Client: The target is a DUF309 domain-containing protein from Thermodesulfobacteriota. What is its binding site like?

Target sequence: MMIPHEQSPPSHLLVAIRQFNNREWYECHETLEEMWRGSQGELRAFLQGTLRVAVALHHWRNGNLRGCLKLLDSGVDCLCRVPGVFLSVDVTSFIREIKRMKTALEDRGNERSPLVVHACIPIIRVI

Starting minibinder, 79 residues: SEVERLEEEIEDAEEMLREVKEELEEVEKAAKDEGDAELEEEIKDLKQEIKFLERFLEMLREMKADAEEEERKEEAEQQ

Computed backbone of the complex, before any changes:
């Protein structure tokens, strides 16, 4: 059985993706930071954007909505500089989900719509 | 500009760090006076958040240096 994309993400990136998707955003940012320090080019932009999103979600879970929203914005800006599919990651869908969560956070305030916001928590998809 | 955005992010993170350090000092004082186990767990959480913010600030400052270098390259290319 073959993975749909032979160019699977590097093993550290797969760890970060799993951590992100399991909502282990503190651990995810540590893994992403380790990769980022040795990175260049599009990989560096991808890591910077993804790390900002992980930190944003960490702030959101800790009750810091303003810190979350700012980092979601800058995270999207970084990810928009990366190809729509990068290292077998669906970056296009990730950006769309981040924007959807940002909209949910701005429209309802966190306290009154927890189910809607939880349904909008972005995940990173490998394709 | 990316540099201006990073300056704002750094300022926000520095403010958060100051606030967490101030909260840690208050909780440490309260825990010393009362010996409360729940306050001791809060101290551990606050220290972990300080480490998180300090690492994040290091990264933001390096990102800012990268962005400043990119702006210098773009300015040279506009001649």
């Amino acid at each position: 059985m073959m993975i749909p994309h032979e160019q699977s993400p590097p093993s550290h990136l797969l760890v970060a993706i799993r951590q992100f998707n399991n909502r282990e955003w503190y651990e995810c940012h540590e893994t992403l930071e380790e990769m980022w320090r040795g990175s260049q080019g599009e990989l560096r932009a991808f890591l910077q954007g993804t790390l900002r999103v992980a930190v944003a979600l960490h702030h959101w879970r800790n009750g810091n909505l303003r810190g979350c929203l700012k980092l979601l914005d800058s995270g999207v800006d970084c990810l928009c500089r990366v190809p729509g599919v990068f290292l077998s990651v669906d970056v296009t869908s990730f950006i769309r989900e981040i924007k959807r969560m940002k909209t949910a956070l701005e429209d309802r305030g966190n306290e009154r719509s927890p189910l809607v916001v939880h349904a909008c928590i972005p995940i990173i998809r490998v394709i | 500009s990316e540099v201006e955005r990073l300056e704002e992010e750094i300022e926000d993170a520095e403010e958060m760090l100051r606030e967490v350090k101030e909260e840690l000092e208050e909780v440490e004082k309260a825990a010393k006076d009362e010996g409360d186990a729940e306050l001791e767990e809060e101290i551990k959480d606050l220290k972990q958040e300080i480490k998180f913010l300090e690492r994040f600030l290091e990264m933001l400052r390096e990102m800012k240096a990268d962005a400043e270098e990119e702006e210098r390259k773009e300015e040279a290319e506009q001649q």

Consultant: The site is mostly helical. The target offers nonpolar Leu51, Val55 and Leu71, the rings of Tyr26, His29, Trp36, His58 and His59, and charged residues including Glu33, Arg37, Arg44, Arg52 and Lys70. Two binder helices lie against it. All structures and binding effects here are model predictions, so experiments could show something different.

Client: With the starting design as the template, what does E2R+E9S do?

Consultant: Predicted affinity decreases sharply. In the template, binder Glu2 and Glu9 both form salt bridges with target Arg52, and Glu9 also meets target Leu71 and Ser74. The mutant cannot be placed reliably. Losing both acids near that arginine is a plausible cause.

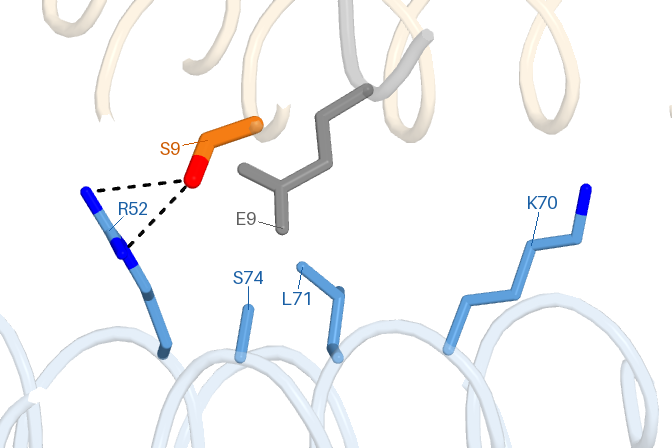
E9S is shown near target Arg52, Leu71 and Ser74, with the old side chain gray, the new one orange and target residues blue. Each close-up shows one of several predicted models, with close polar atoms joined by dashes; the description keeps to bonds found in a majority of the models.

Client: What about K51F+D66V?

Consultant: The modelled interaction gets stronger, and this mutant becomes the template. Binder Val66 rests against target Trp36, while binder Glu70 takes over the salt bridge Asp66 makes with target Arg44. Binder Phe51 only grazes target Tyr26, where Lys51 has no steady contact. Covering the tryptophan may help, but neither mutation is tested alone.

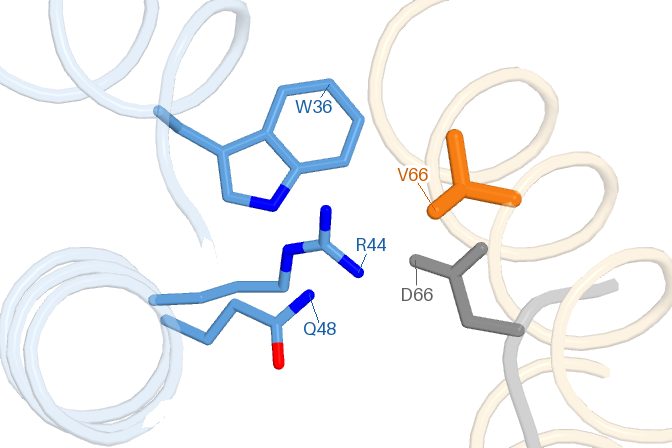
D66V is shown with target Trp36, Arg44 and Gln48.

Client: How does E49P fare?

Consultant: It is computed to be highly unfavorable. Binder Glu49 hydrogen-bonds to target His58 and Asn62, whereas proline merely leans on Asn62. Proline also lacks a backbone NH and may distort the second helix, which could explain why distant binder Glu2 loses its bridge to target Arg52.

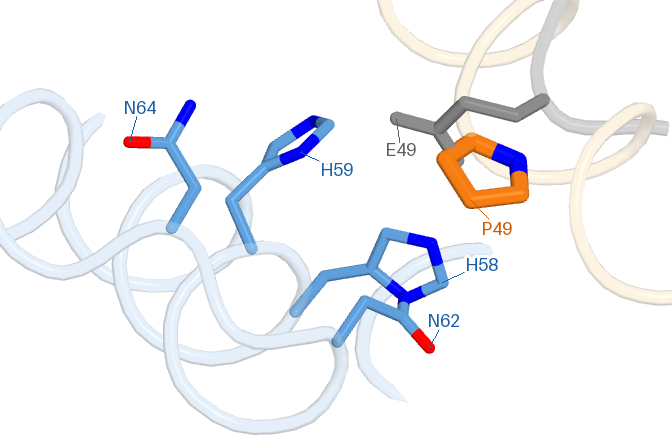
E49P appears beside target His58, His59 and Asn62.

Client: And F52A+E70I?

Consultant: The modelled interaction gets much weaker. Binder Phe52 nestles among target Tyr26, His29, Val55 and His58, and binder Glu70 pairs with target Arg44. No dependable pose emerges for the mutant, and the missing ring, the missing charge or both could be responsible.

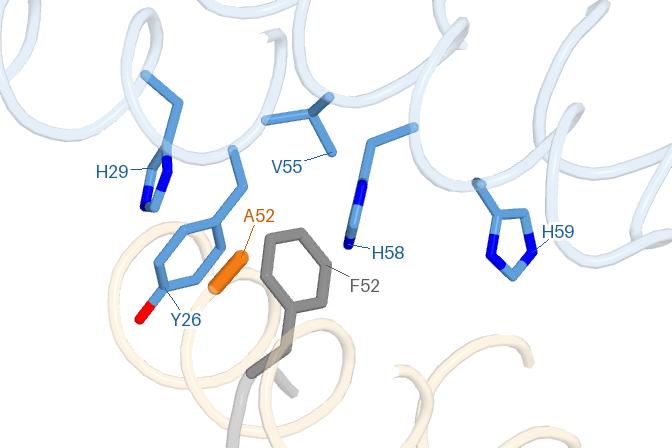
F52A is shown among target Tyr26, His29, Val55 and His58.

Client: What happens with F51L+M63N?

Consultant: Predicted affinity decreases steeply, and the binder's placement becomes uncertain. Binder Phe51 hardly reaches target Tyr26, but binder Met63 lies against target Trp36 and Gln48. I suspect short, polar asparagine fills that space poorly, although the pair cannot establish this.

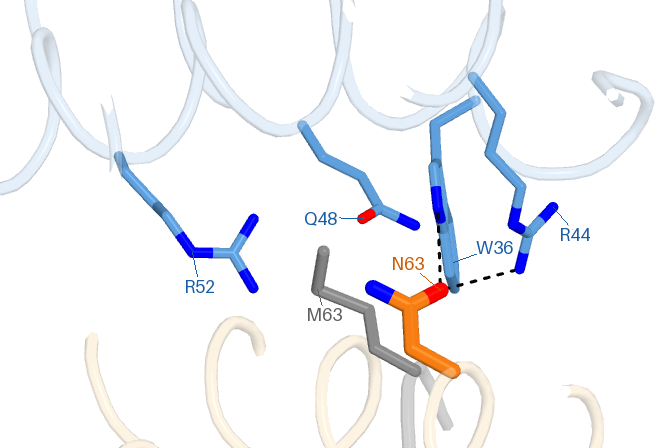
M63N is shown near target Trp36 and Gln48.

Client: What does F52Q+R55Y give?

Consultant: This pair is computed to be strongly unfavorable. It removes the ring of binder Phe52 and the charge that lets binder Arg55 pair with target Glu30. Without a trustworthy pose, I cannot say what the new side chains touch.

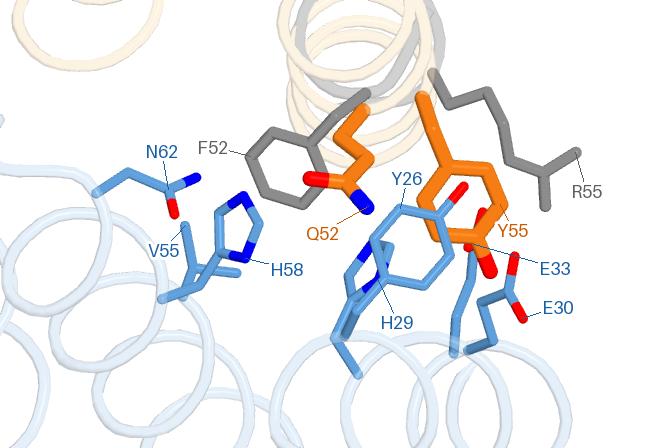
F52Q+R55Y is laid onto the template's pose, near target Tyr26, Glu30, Glu33 and His58.

Client: How about D12Y?

Consultant: Predicted affinity decreases. Binder Asp12 forms a salt bridge with target Lys70. Tyrosine still touches that lysine, reaches target Gly67 and hydrogen-bonds to target Asn64, but these additions apparently do not repay the lost charge pairing.

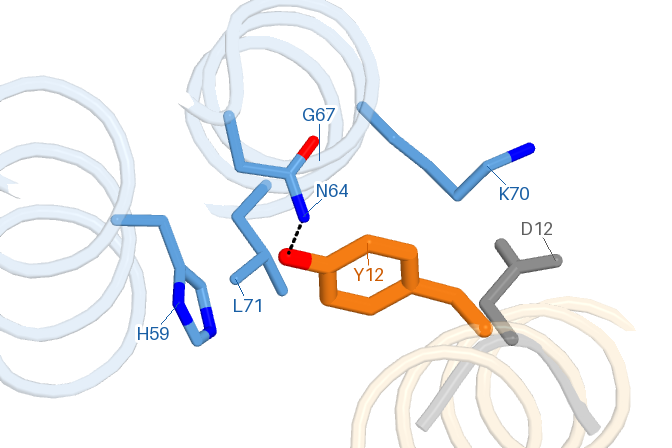
D12Y appears with target Asn64, Gly67 and Lys70.

Client: And F51E+F52V?

Consultant: The modelled interaction gets weaker. Binder Val52 keeps the same target neighbors as Phe52, though with a smaller surface. Binder Glu51 gains a hydrogen bond to target Tyr26 but sits near the like charge of target Glu30. Binder Glu2 and Arg5 also lose their salt bridges, so several effects may contribute.

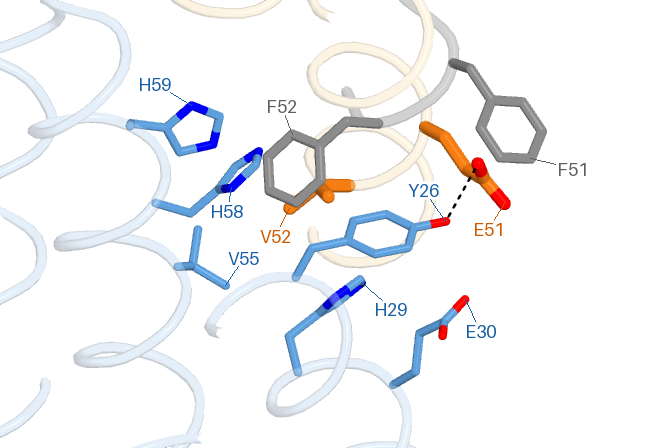
F51E+F52V is shown near target Tyr26, Glu30, Val55 and His58.

Client: What is the effect of M59Q?

Consultant: It is computed to be unfavorable. Binder Met59 fits against target His29, Glu33 and Leu51. Glutamine hydrogen-bonds to the histidine and still meets the glutamate, but loses the leucine, suggesting that nonpolar contact is worth more here than a hydrogen bond.

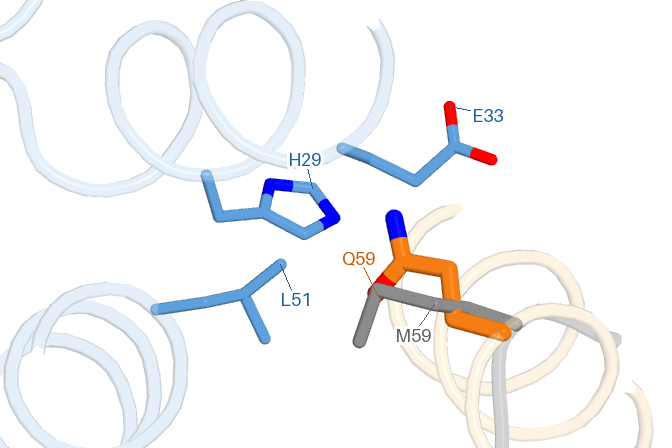
M59Q is drawn with target His29, Glu33 and Leu51.

Client: What about E62Y?

Consultant: Predicted affinity decreases. Tyrosine keeps binder Glu62's contact with target Trp36 and removes a negative charge near target Glu33, but gives up the salt bridge to target Arg37. Binder Val66 also slips off the tryptophan. The bridge seems to outweigh the nearby repulsion.

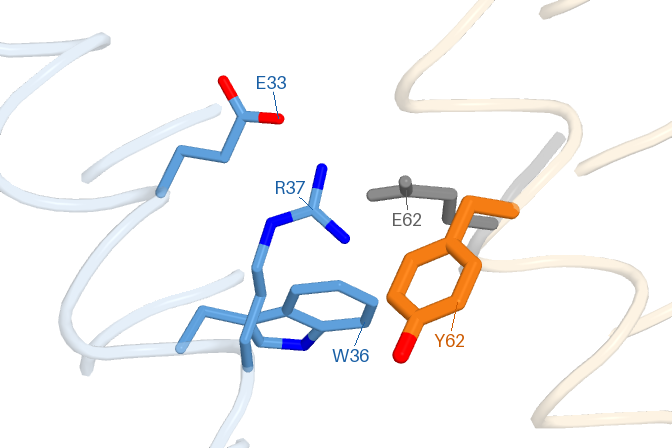
E62Y is shown beside target Glu33, Trp36 and Arg37.

Client: How does R5E turn out?

Consultant: The modelled interaction weakens. Binder Arg5 lies near the positive target residues Arg52 and Arg81, yet it pairs with target Asp77 and touches Ser74. Glutamate only brushes Arg81, and binder Glu2 loses its bridge to target Arg52. Specific pairings probably matter more than the patch's overall charge.

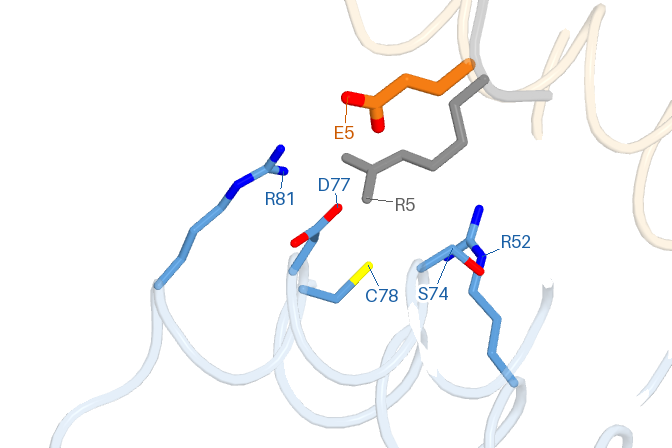
R5E appears near target Arg52, Ser74, Asp77 and Arg81.

Client: And E2D+L53Y?

Consultant: The combination is computed to be unfavorable. Binder Asp2 pairs with target Arg81 in place of Arg52. Binder Tyr53 rests on and hydrogen-bonds to target His59, which Leu53 scarcely reaches, while binder Met59 loses target His29. These mixed changes do not clearly explain the result.

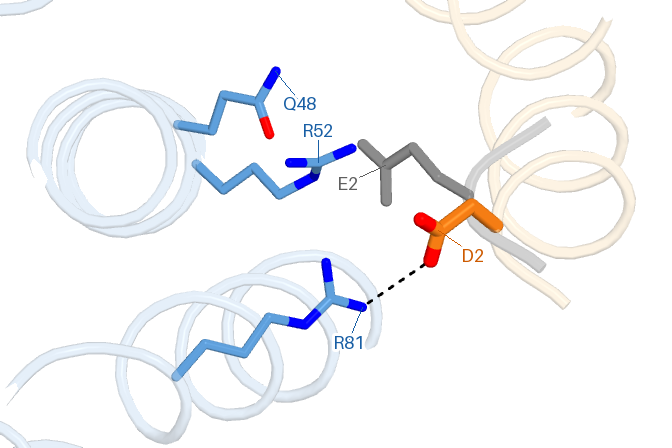
E2D is shown with target Gln48, Arg52 and Arg81.

Client: What does F52H do?

Consultant: Predicted affinity increases, so the template now carries this mutation too. Binder His52 lacks phenylalanine's contacts with target His29 and Val55, but stays against Tyr26 and His58 and hydrogen-bonds to the latter. A polar ring may suit these neighbors, even though binder Glu49 loses its hydrogen bonds.

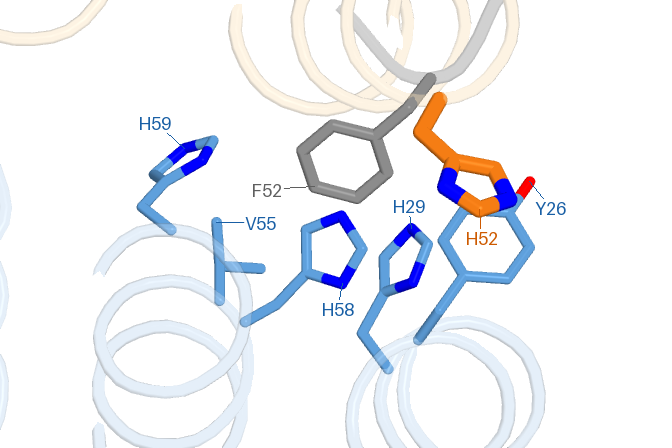
F52H is drawn among target Tyr26, His29, Val55 and His58.

Client: How about E2F+E9S?

Consultant: The modelled interaction gets far weaker, with no reliable pose. As with E2R+E9S, both binder acids that pair with target Arg52 are gone. The shared E9S is a suspect, but both mutants also replace binder Glu2.

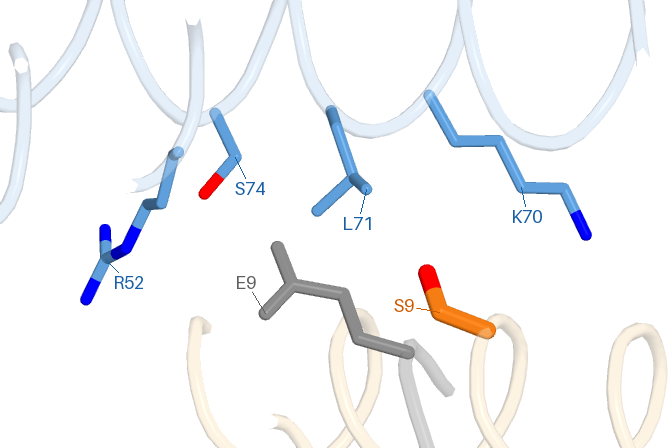
E9S appears beside target Arg52, Leu71 and Ser74.

Client: What happens with E8T+R55H?

Consultant: Predicted affinity decreases greatly. Binder position 8 has no steady target contact either way. Binder Arg55 bridges target Glu30 and Glu33, whereas histidine touches target His29 and only hydrogen-bonds to Glu33. A mostly neutral side chain likely serves these acids poorly, though threonine could also destabilize the first helix.

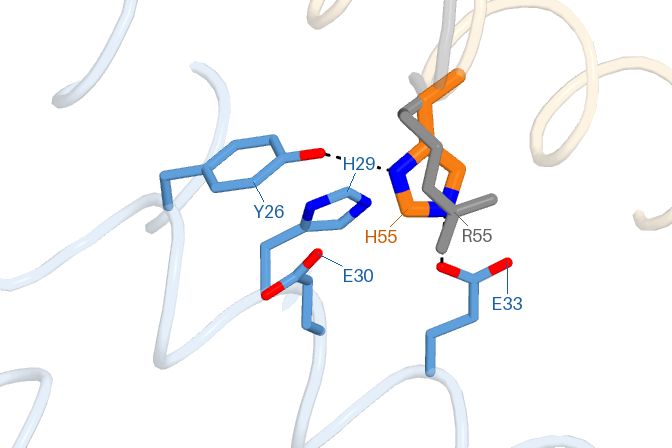
R55H is shown near target His29, Glu30 and Glu33.

Client: And A13V+L60F?

Consultant: This mutant is computed to be favorable and becomes the template. Binder Phe60 reaches target Val55 and Leu71, where Leu60 makes no lasting contact. Binder position 13 stays off the target before and after. Filling the nonpolar patch is an attractive explanation, but contacts shift elsewhere too, and A13V may contribute indirectly.

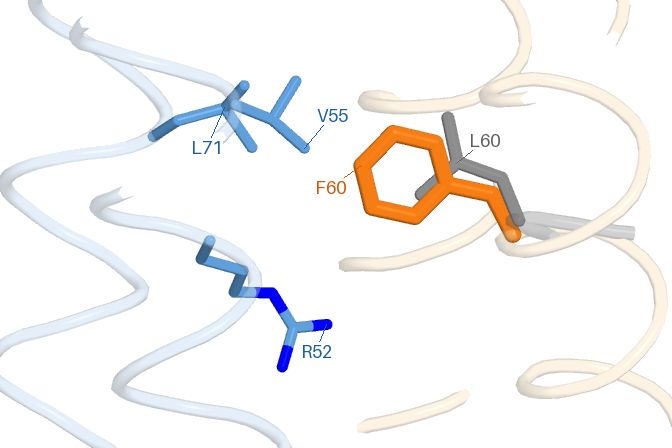
L60F is drawn with target Arg52, Val55 and Leu71.

Client: What does E9D+V27A give?

Consultant: The modelled interaction gets weaker. Binder Asp9 keeps the salt bridge to target Arg52 but loses Glu9's contact with target Leu71 and its hydrogen bond to Ser74. Binder position 27 makes no steady target contact, so the shorter acid is the likelier cause.

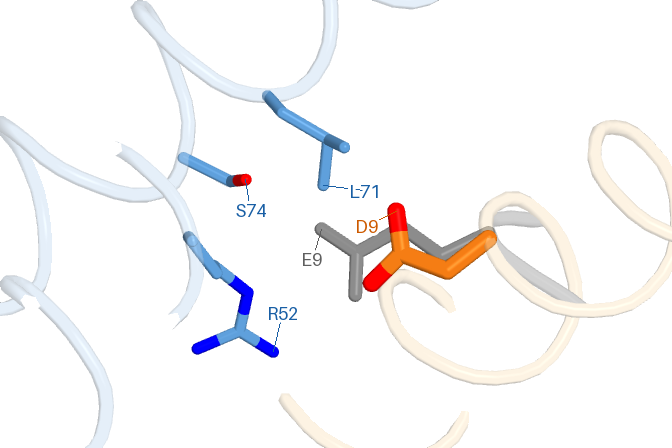
E9D is shown near target Arg52, Leu71 and Ser74.

Client: How does E9D+D12T fare?

Consultant: It is computed to be unfavorable. Here binder Asp9 retains its links to target Leu71 and Ser74 and its bridge to Arg52, but no longer lies snugly against the arginine. Binder Thr12 touches target Gly67 and Lys70 without Asp12's salt bridges to target Arg66 and Lys70. Either mutation could carry the cost.

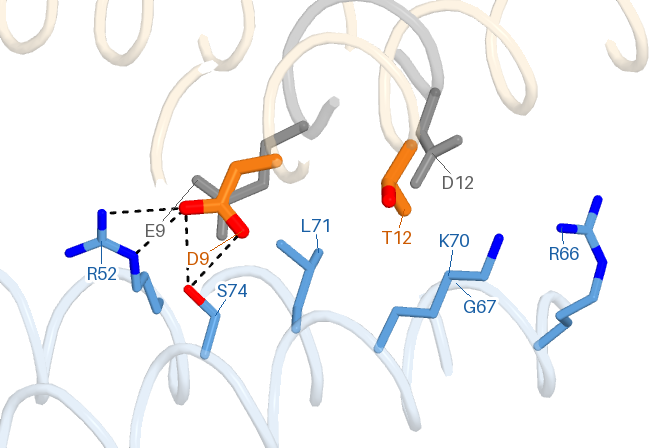
E9D+D12T appears with target Arg52, Arg66, Lys70 and Ser74.

Client: What about E9D+A65K?

Consultant: Predicted affinity decreases. Binder Asp9 holds only the bridge to target Arg52, and binder position 65 has no stable target contact with either side chain. Every mutant containing E9D falls behind, which suggests glutamate's extra length matters, although the mutation never appears alone.

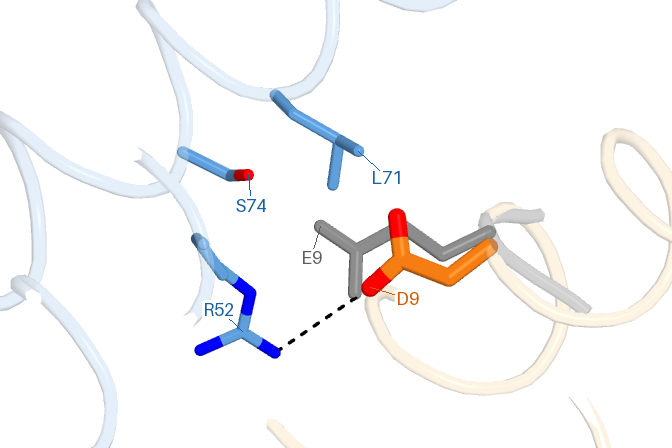
E9D is drawn beside target Arg52, Leu71 and Ser74.

Client: Which design is best overall?

Consultant: The template carrying A13V+K51F+F52H+L60F+D66V. Its modelled interaction is much stronger than the starting design's, and its interface is predicted with confidence.

Final sequence: SEVERLEEEIEDVEEMLREVKEELEEVEKAAKDEGDAELEEEIKDLKQEIFHLERFLEMFREMKAVAEEEERKEEAEQQ

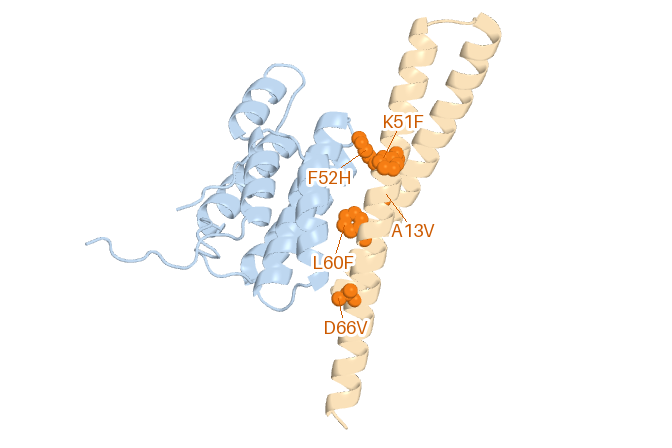
The whole final complex is shown with the target pale blue, the binder pale orange and side chains that differ from the start as orange spheres.

Client: So what does this target want from a binder?

Consultant: On the binder's first helix, the predictions favor matched charges: Glu2 and Glu9 facing target Arg52, Arg5 facing target Asp77, and Asp12 facing target Arg66 and Lys70.

On the second helix, they favor nonpolar side chains across the middle of the site. Binder Met59 covers target Leu51, binder Phe60 covers target Val55 and Leu71, and binder Met63 and Val66 meet target Trp36. Binder Phe56 also sits centrally, though no mutant tests it. Binder position 52 does best with histidine beside target Tyr26 and His58, while binder Arg55, Glu62 and Glu70 pair with target Glu33, Arg37 and Arg44, respectively.

The predictions argue against proline at binder position 49, glutamine at 59, reversing the charge at 5, and trading the salt bridges at 12 or 62 for tyrosine. Less directly, because the evidence comes from paired mutations, they also discourage shortening or removing the binder's acids at 2 and 9, or giving up its ring at 52, arginine at 55 or methionine at 63.